Student: The target is an Rv3235 family protein from Saccharopolyspora: MTAAIAAPQATPAPADPASTARPEPTDHGDQPAGRTSSALARYLGGPIVDVLLGRRPLSQVRPRITRPVQNLLNAPSFRGLVREPGLRLCSLHACAITPDHVEGCAVIGSDLRTRAVVLRWERSPHGWLCTFLCTV

The starting nanobody, numbered sequentially along its chain, is: QVQLQESGGGLVQAGGSLRLSCAASGTTSSIIYTGWYRQAPGKERELVAGILNEEIIYYADSVKSRFTISRDNAKNTVYLQMNSLKPEDTAVYYCAALVGDSGFTEYWGQGTQVTVSS

Tutor: Every structure and outcome here is a computed prediction, not a measurement from an assay.

Student: Which better describes the nanobody's F104R variant: a stronger binder than the starting design, or a weaker one?

Tutor: A stronger one, as predicted. In CDR3, F104 rests against target F132. Arginine keeps that contact and adds a salt bridge to target E103, which probably outweighs its nearness to the positive target R120. The pose shifts, bringing binder I57 against target S91, H93 and C105. This becomes the parent sequence.

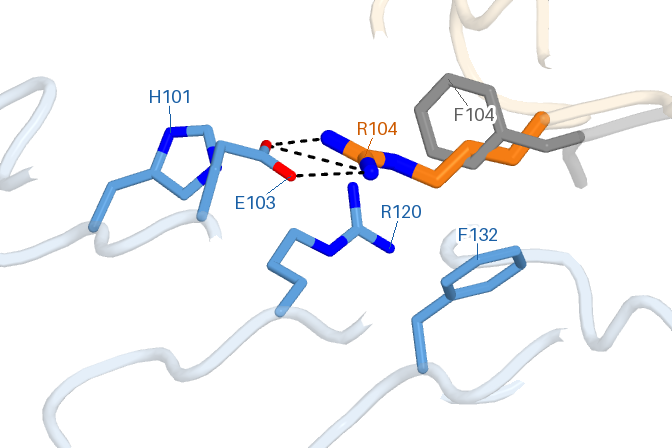
F104R near target E103, R120 and F132, with the old side chain gray, the new one orange and target residues blue. Each close-up shows one of several predicted models, with close polar atoms joined by dashes; the discussion ignores those that don't recur across predictions.

Student: Does N53S improve complementarity with the target?

Tutor: No, predicted binding is about unchanged. This CDR2 asparagine only grazes target I97 and E103, and serine still grazes E103, so there seems little to lose. The parent sequence stays.

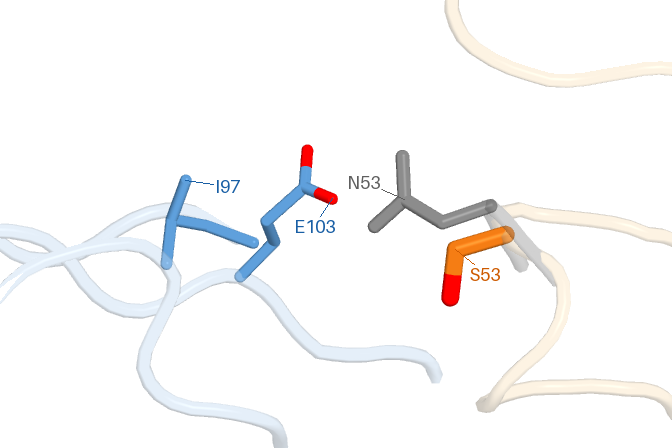
N53S with target I97 and E103.

Student: Would you estimate that I57H with L98F improves, impairs or maintains binding?

Tutor: It likely impairs it severely. In the parent sequence, I57 in CDR2 touches target H93 and C105, while L98 in CDR3 sits against target V118, F132 and C134. The variant cannot be placed reliably. Rings may fit these spots poorly, but neither mutation can be blamed individually.

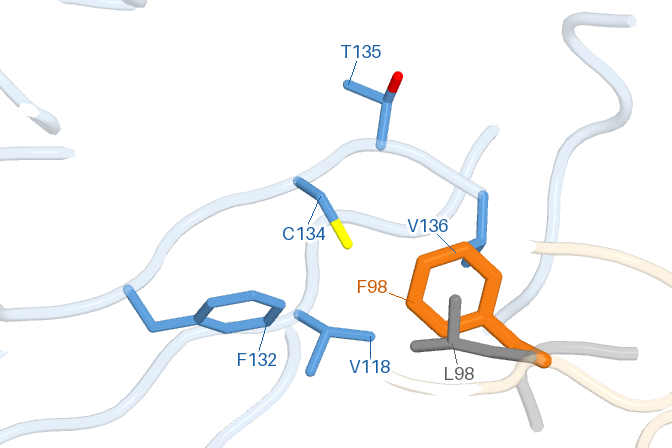
L98F with target V118, F132, C134 and V136.

Student: Is Y58G positive, negative or null for affinity?

Tutor: Strongly negative, most likely. The CDR2 tyrosine covers target C90, V107 and T114, whereas glycine just brushes target S91 and V107. Binder E44 gains a salt bridge to target R113, but that apparently cannot replace the lost packing here.

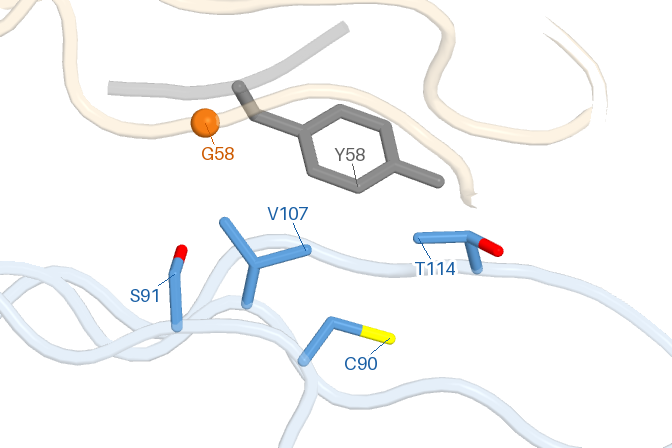
Y58G with target C90, S91, V107 and T114.

Student: Could Y33Q with I56M cost the binder some of its grip?

Tutor: Yes, the modelled grip loosens greatly. Y33 in CDR1 lies across a hydrophobic patch of target C105, A116, V118 and V136, and I56 in CDR2 skims target H93. The variant docks differently, with Q33 hydrogen-bonding to target R64 and the backbone of target Y43, and M56 against target R42. Losing the ring may unseat it, though the mutations' effects cannot be separated.

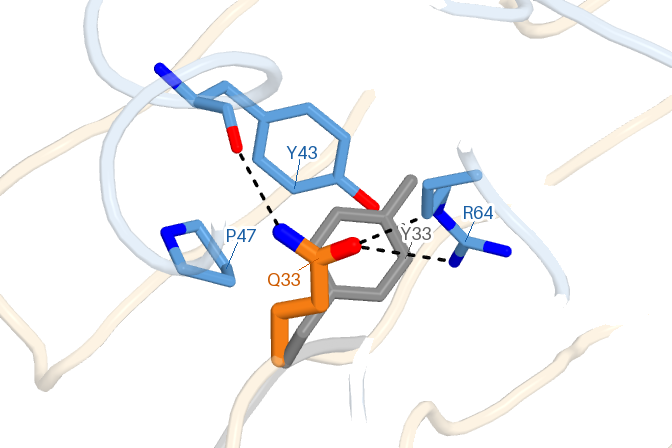
Y33Q with target Y43, P47 and R64, the old binder laid onto the new pose.

Student: So if I introduce E55Q, does binding go down?

Tutor: No, it is predicted to hold steady. This CDR2 glutamate has only glancing contact with target G34 and T36, while glutamine settles against target C95. The charge seems dispensable, but the new contact brings no clear gain, so the parent sequence stays.

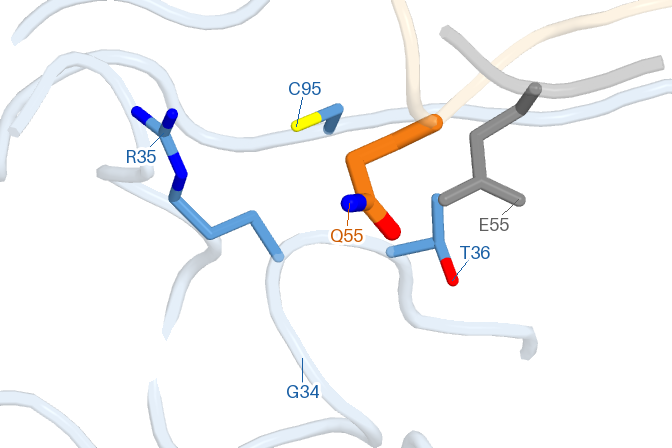
E55Q with target G34, T36 and C95.

Student: Is the I57P variant a stronger binder than the parent sequence, or a weaker one?

Tutor: A far weaker one, by prediction. Besides touching target H93 and C105, I57 hydrogen-bonds through its backbone to target S91. Proline lacks an amide hydrogen and restricts the backbone, so it may distort CDR2. No dependable pose emerges to confirm that.

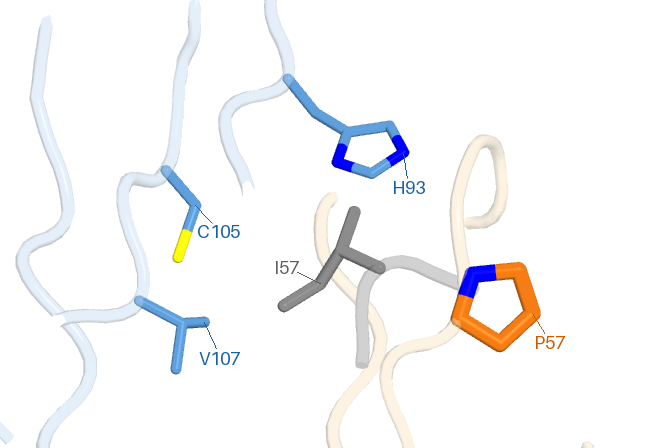
I57P laid onto the earlier pose, with target H93, C105 and V107.

Student: Does Y33M make a better fit with the target?

Tutor: No, computed binding worsens. Of the tyrosine's target partners, C105, A116, V118 and V136, methionine keeps only V118. The pose shifts, and binder Y37 loses its hydrogen bond to the backbone of target V136. A slim, flexible chain probably cannot cover the patch as a ring does.

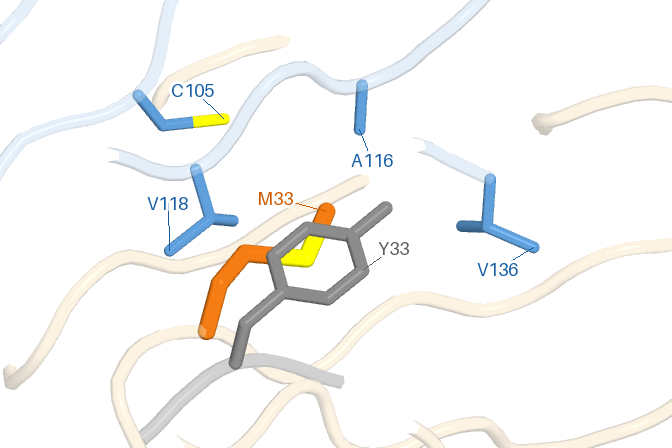
Y33M with target C105, A116, V118 and V136.

Student: Does Y33L improve, impair or maintain binding?

Tutor: It likely impairs it. Leucine reaches target C105 and V118 but misses A116 and V136, and binder Y37 again loses its hydrogen bond. Hydrophobicity alone seems insufficient without the tyrosine's size and shape.

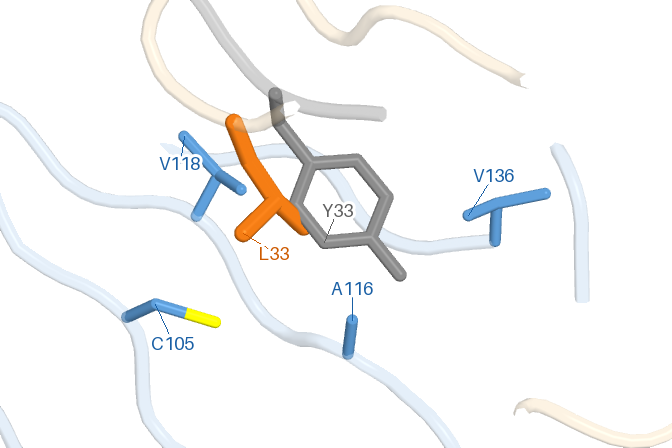
Y33L with target C105, A116, V118 and V136.

Student: How would you rate S102I for affinity: positive, negative or null?

Tutor: Null, most likely. Neither side chain at this CDR3 position touches the target consistently, so the added hydrophobic surface has no partner. The pose shifts and binder I57 loses its contacts while other residues gain some. The parent sequence stays.

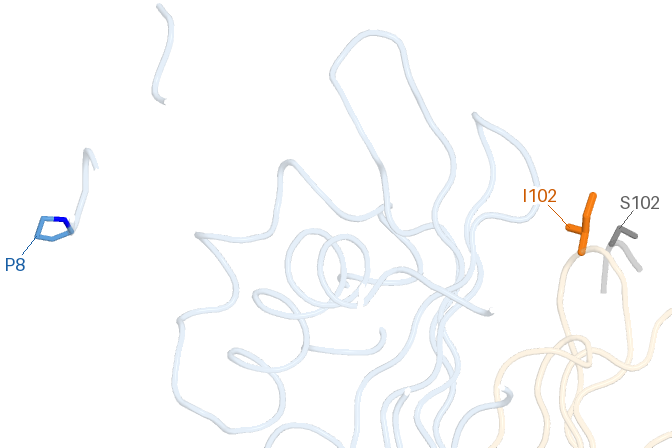
S102I with target P8.

Student: Could I56L with Y58E loosen the binder's grip?

Tutor: Yes, it is expected to loosen sharply, and the variant has no trustworthy pose. I56 merely skims target H93, whereas Y58 covers target C90, V107 and T114. A negative charge plausibly suits that largely nonpolar surface poorly, but I56L may contribute too.

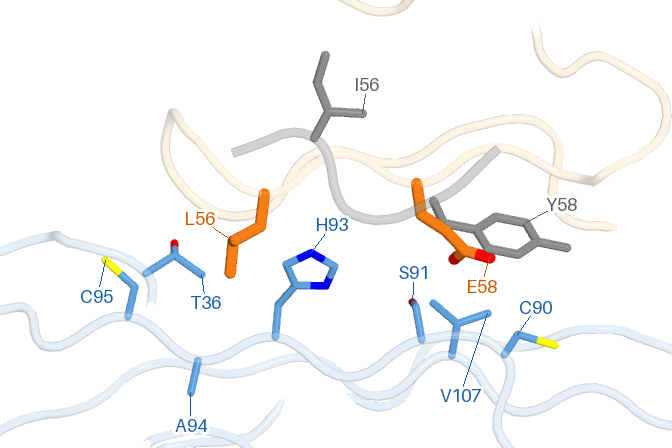
Y58E and I56L laid onto the earlier pose, with target C90, H93 and V107.

Student: If I introduce I57N, does binding drop?

Tutor: Yes, it drops in the prediction. Asparagine gives up the backbone hydrogen bond to target S91 and the contact with C105, and hardly reaches H93. Binder Y58 also leaves target T114. Since I57's contacts can vanish harmlessly, as with S102I, isoleucine may also matter for shaping CDR2.

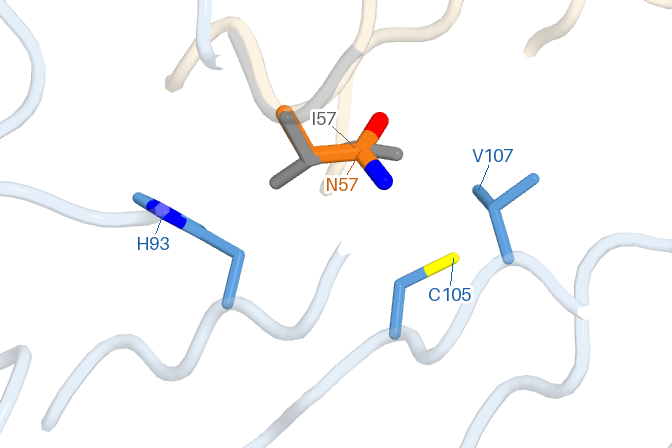
I57N with target H93, C105 and V107, the old binder laid onto the new pose.

Student: Is the variant with Y58F and E106V stronger or weaker than the parent sequence?

Tutor: Neither; its predicted binding is about equivalent. In a shifted pose, F58 keeps target V107 and trades C90 and T114 for H93 and C105. In CDR3, valine keeps the glutamate's contact with target V136 but loses T2. The tyrosine hydroxyl and the charge look dispensable, although opposite effects could be cancelling. Neither mutation is kept.

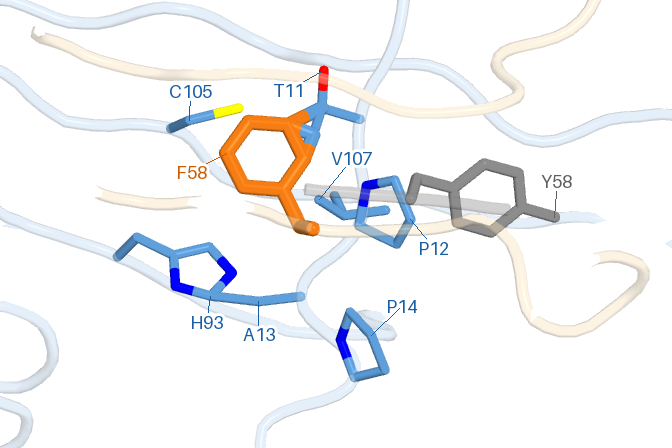
Y58F with target H93, C105 and V107.

Student: Does Y33R with L98A improve complementarity?

Tutor: No, predicted binding is much worse, with no credible placement on the target. Y33 and L98 share the hydrophobic surface around target V118. Arginine would bring a charge onto it and alanine would leave a gap, so either or both could be responsible.

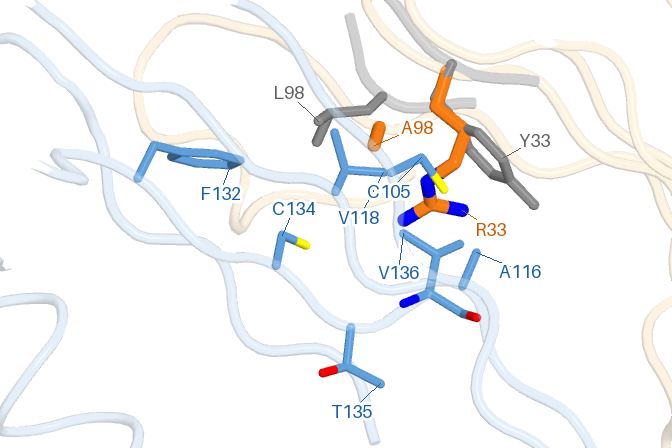
Y33R and L98A laid onto the earlier pose, with target A116, V118, F132 and C134.

Student: What is your estimate for L98M: improved, impaired or maintained binding?

Tutor: Likely impaired. Methionine keeps leucine's contacts with target V118, F132 and C134, and even adds V136, so the contacts do not explain the loss. Leucine's branched, less flexible shape may simply fit better.

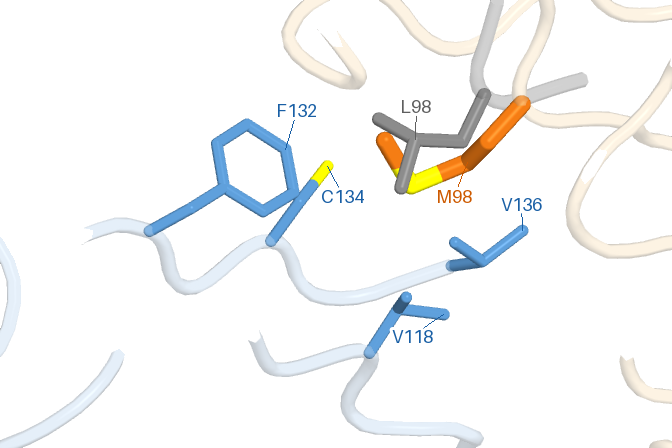
L98M with target V118, F132, C134 and V136.

Student: Would you rate E54S with Y58G as positive, negative or null?

Tutor: Positive for predicted affinity. In CDR2, E54 has no lasting target contact, but serine nestles against target E103, hydrogen-bonding through both side chain and backbone. G58 gives up the ring's packing and only brushes target V107. The pose shifts, bringing binder I32 against target R120 and F132.

Y58G alone does badly in the same parent sequence, so E54S makes the difference, probably by replacing an acid that target E103 repels with a hydrogen-bond donor. Whether glycine helps alongside serine is unknown. Both mutations enter the new parent sequence.

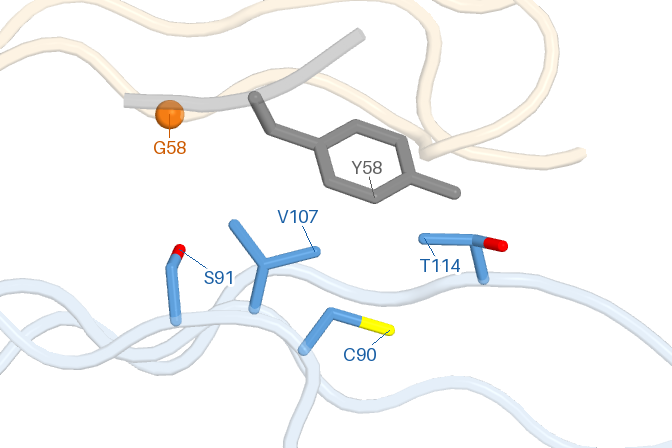
Y58G with target C90, S91, V107 and T114.

Student: Could T105R cost the binder any grip?

Tutor: No, the modelled grip stays about the same. Neither threonine nor arginine at this CDR3 position engages the target steadily, so the added charge appears to find no partner. The parent sequence stays.

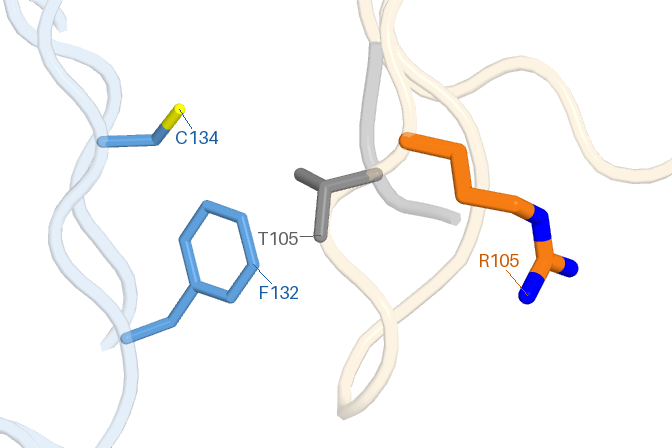
T105R with target F132 and C134.

Student: And if I introduce S54R with Y59F, does binding go down?

Tutor: Yes, predicted binding drops. Despite its opposite charge, R54 forms no stable contact with target E103, and serine's hydrogen bonds disappear. In CDR2, Y59 grazes target V107, but F59 loses even that as the pose shifts. Losing serine is the likelier cause, though Y59F may share the blame.

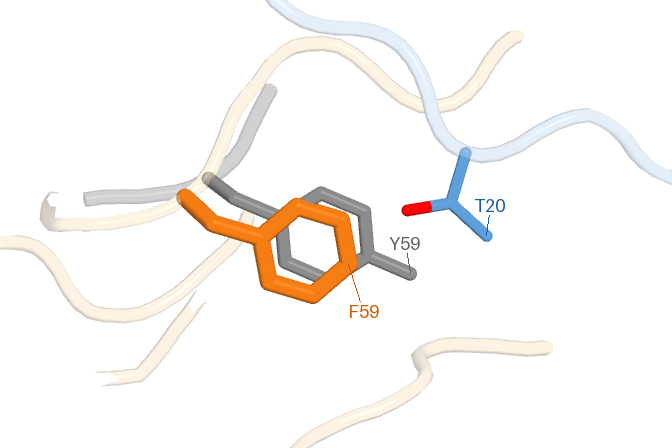
Y59F with target T20, the old binder laid onto the new pose.

Student: Which design comes out best overall?

Tutor: The one carrying E54S, Y58G and F104R, with a confidently modelled interface and far better predicted binding than the start: QVQLQESGGGLVQAGGSLRLSCAASGTTSSIIYTGWYRQAPGKERELVAGILNSEIIGYADSVKSRFTISRDNAKNTVYLQMNSLKPEDTAVYYCAALVGDSGRTEYWGQGTQVTVSS

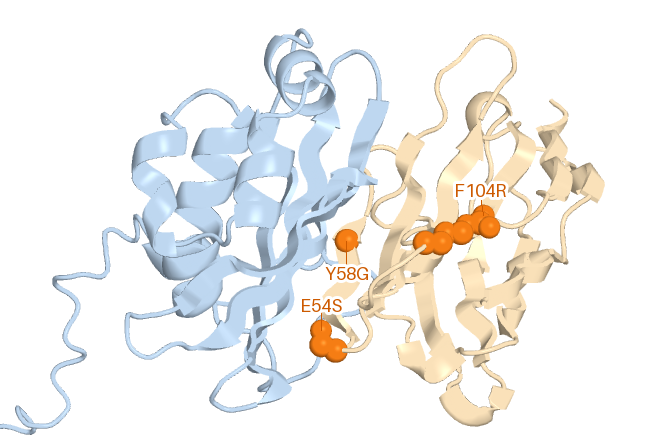
The final complex, with the target pale blue, the binder pale orange and side chains that differ from the start as orange spheres.

Student: So what does this target want from a binder?

Tutor: The predictions favor hydrophobic cover for target A116, V118, C134 and V136, supplied by binder Y33 and L98, with binder Y37 hydrogen-bonding to the V136 backbone. Beside target E103, they favor a small hydrogen-bond donor, serine, at binder position 54. Arginine beats phenylalanine at binder position 104, although its salt bridge is not evident in the final pose.

Around this core, binder L52 and I56 meet the target strands bearing C105 and H93. In the framework, binder L47 lies along target T114 to A116, while binder E44 and D61 form salt bridges with target R113 and R88.

The predictions argue against methionine or leucine at binder position 33, methionine at 98, proline or asparagine at 57, and removing the ring at 58 without serine at 54. Added bulk or charge at binder positions 102 and 105, which make no steady contact, brings no expected gain.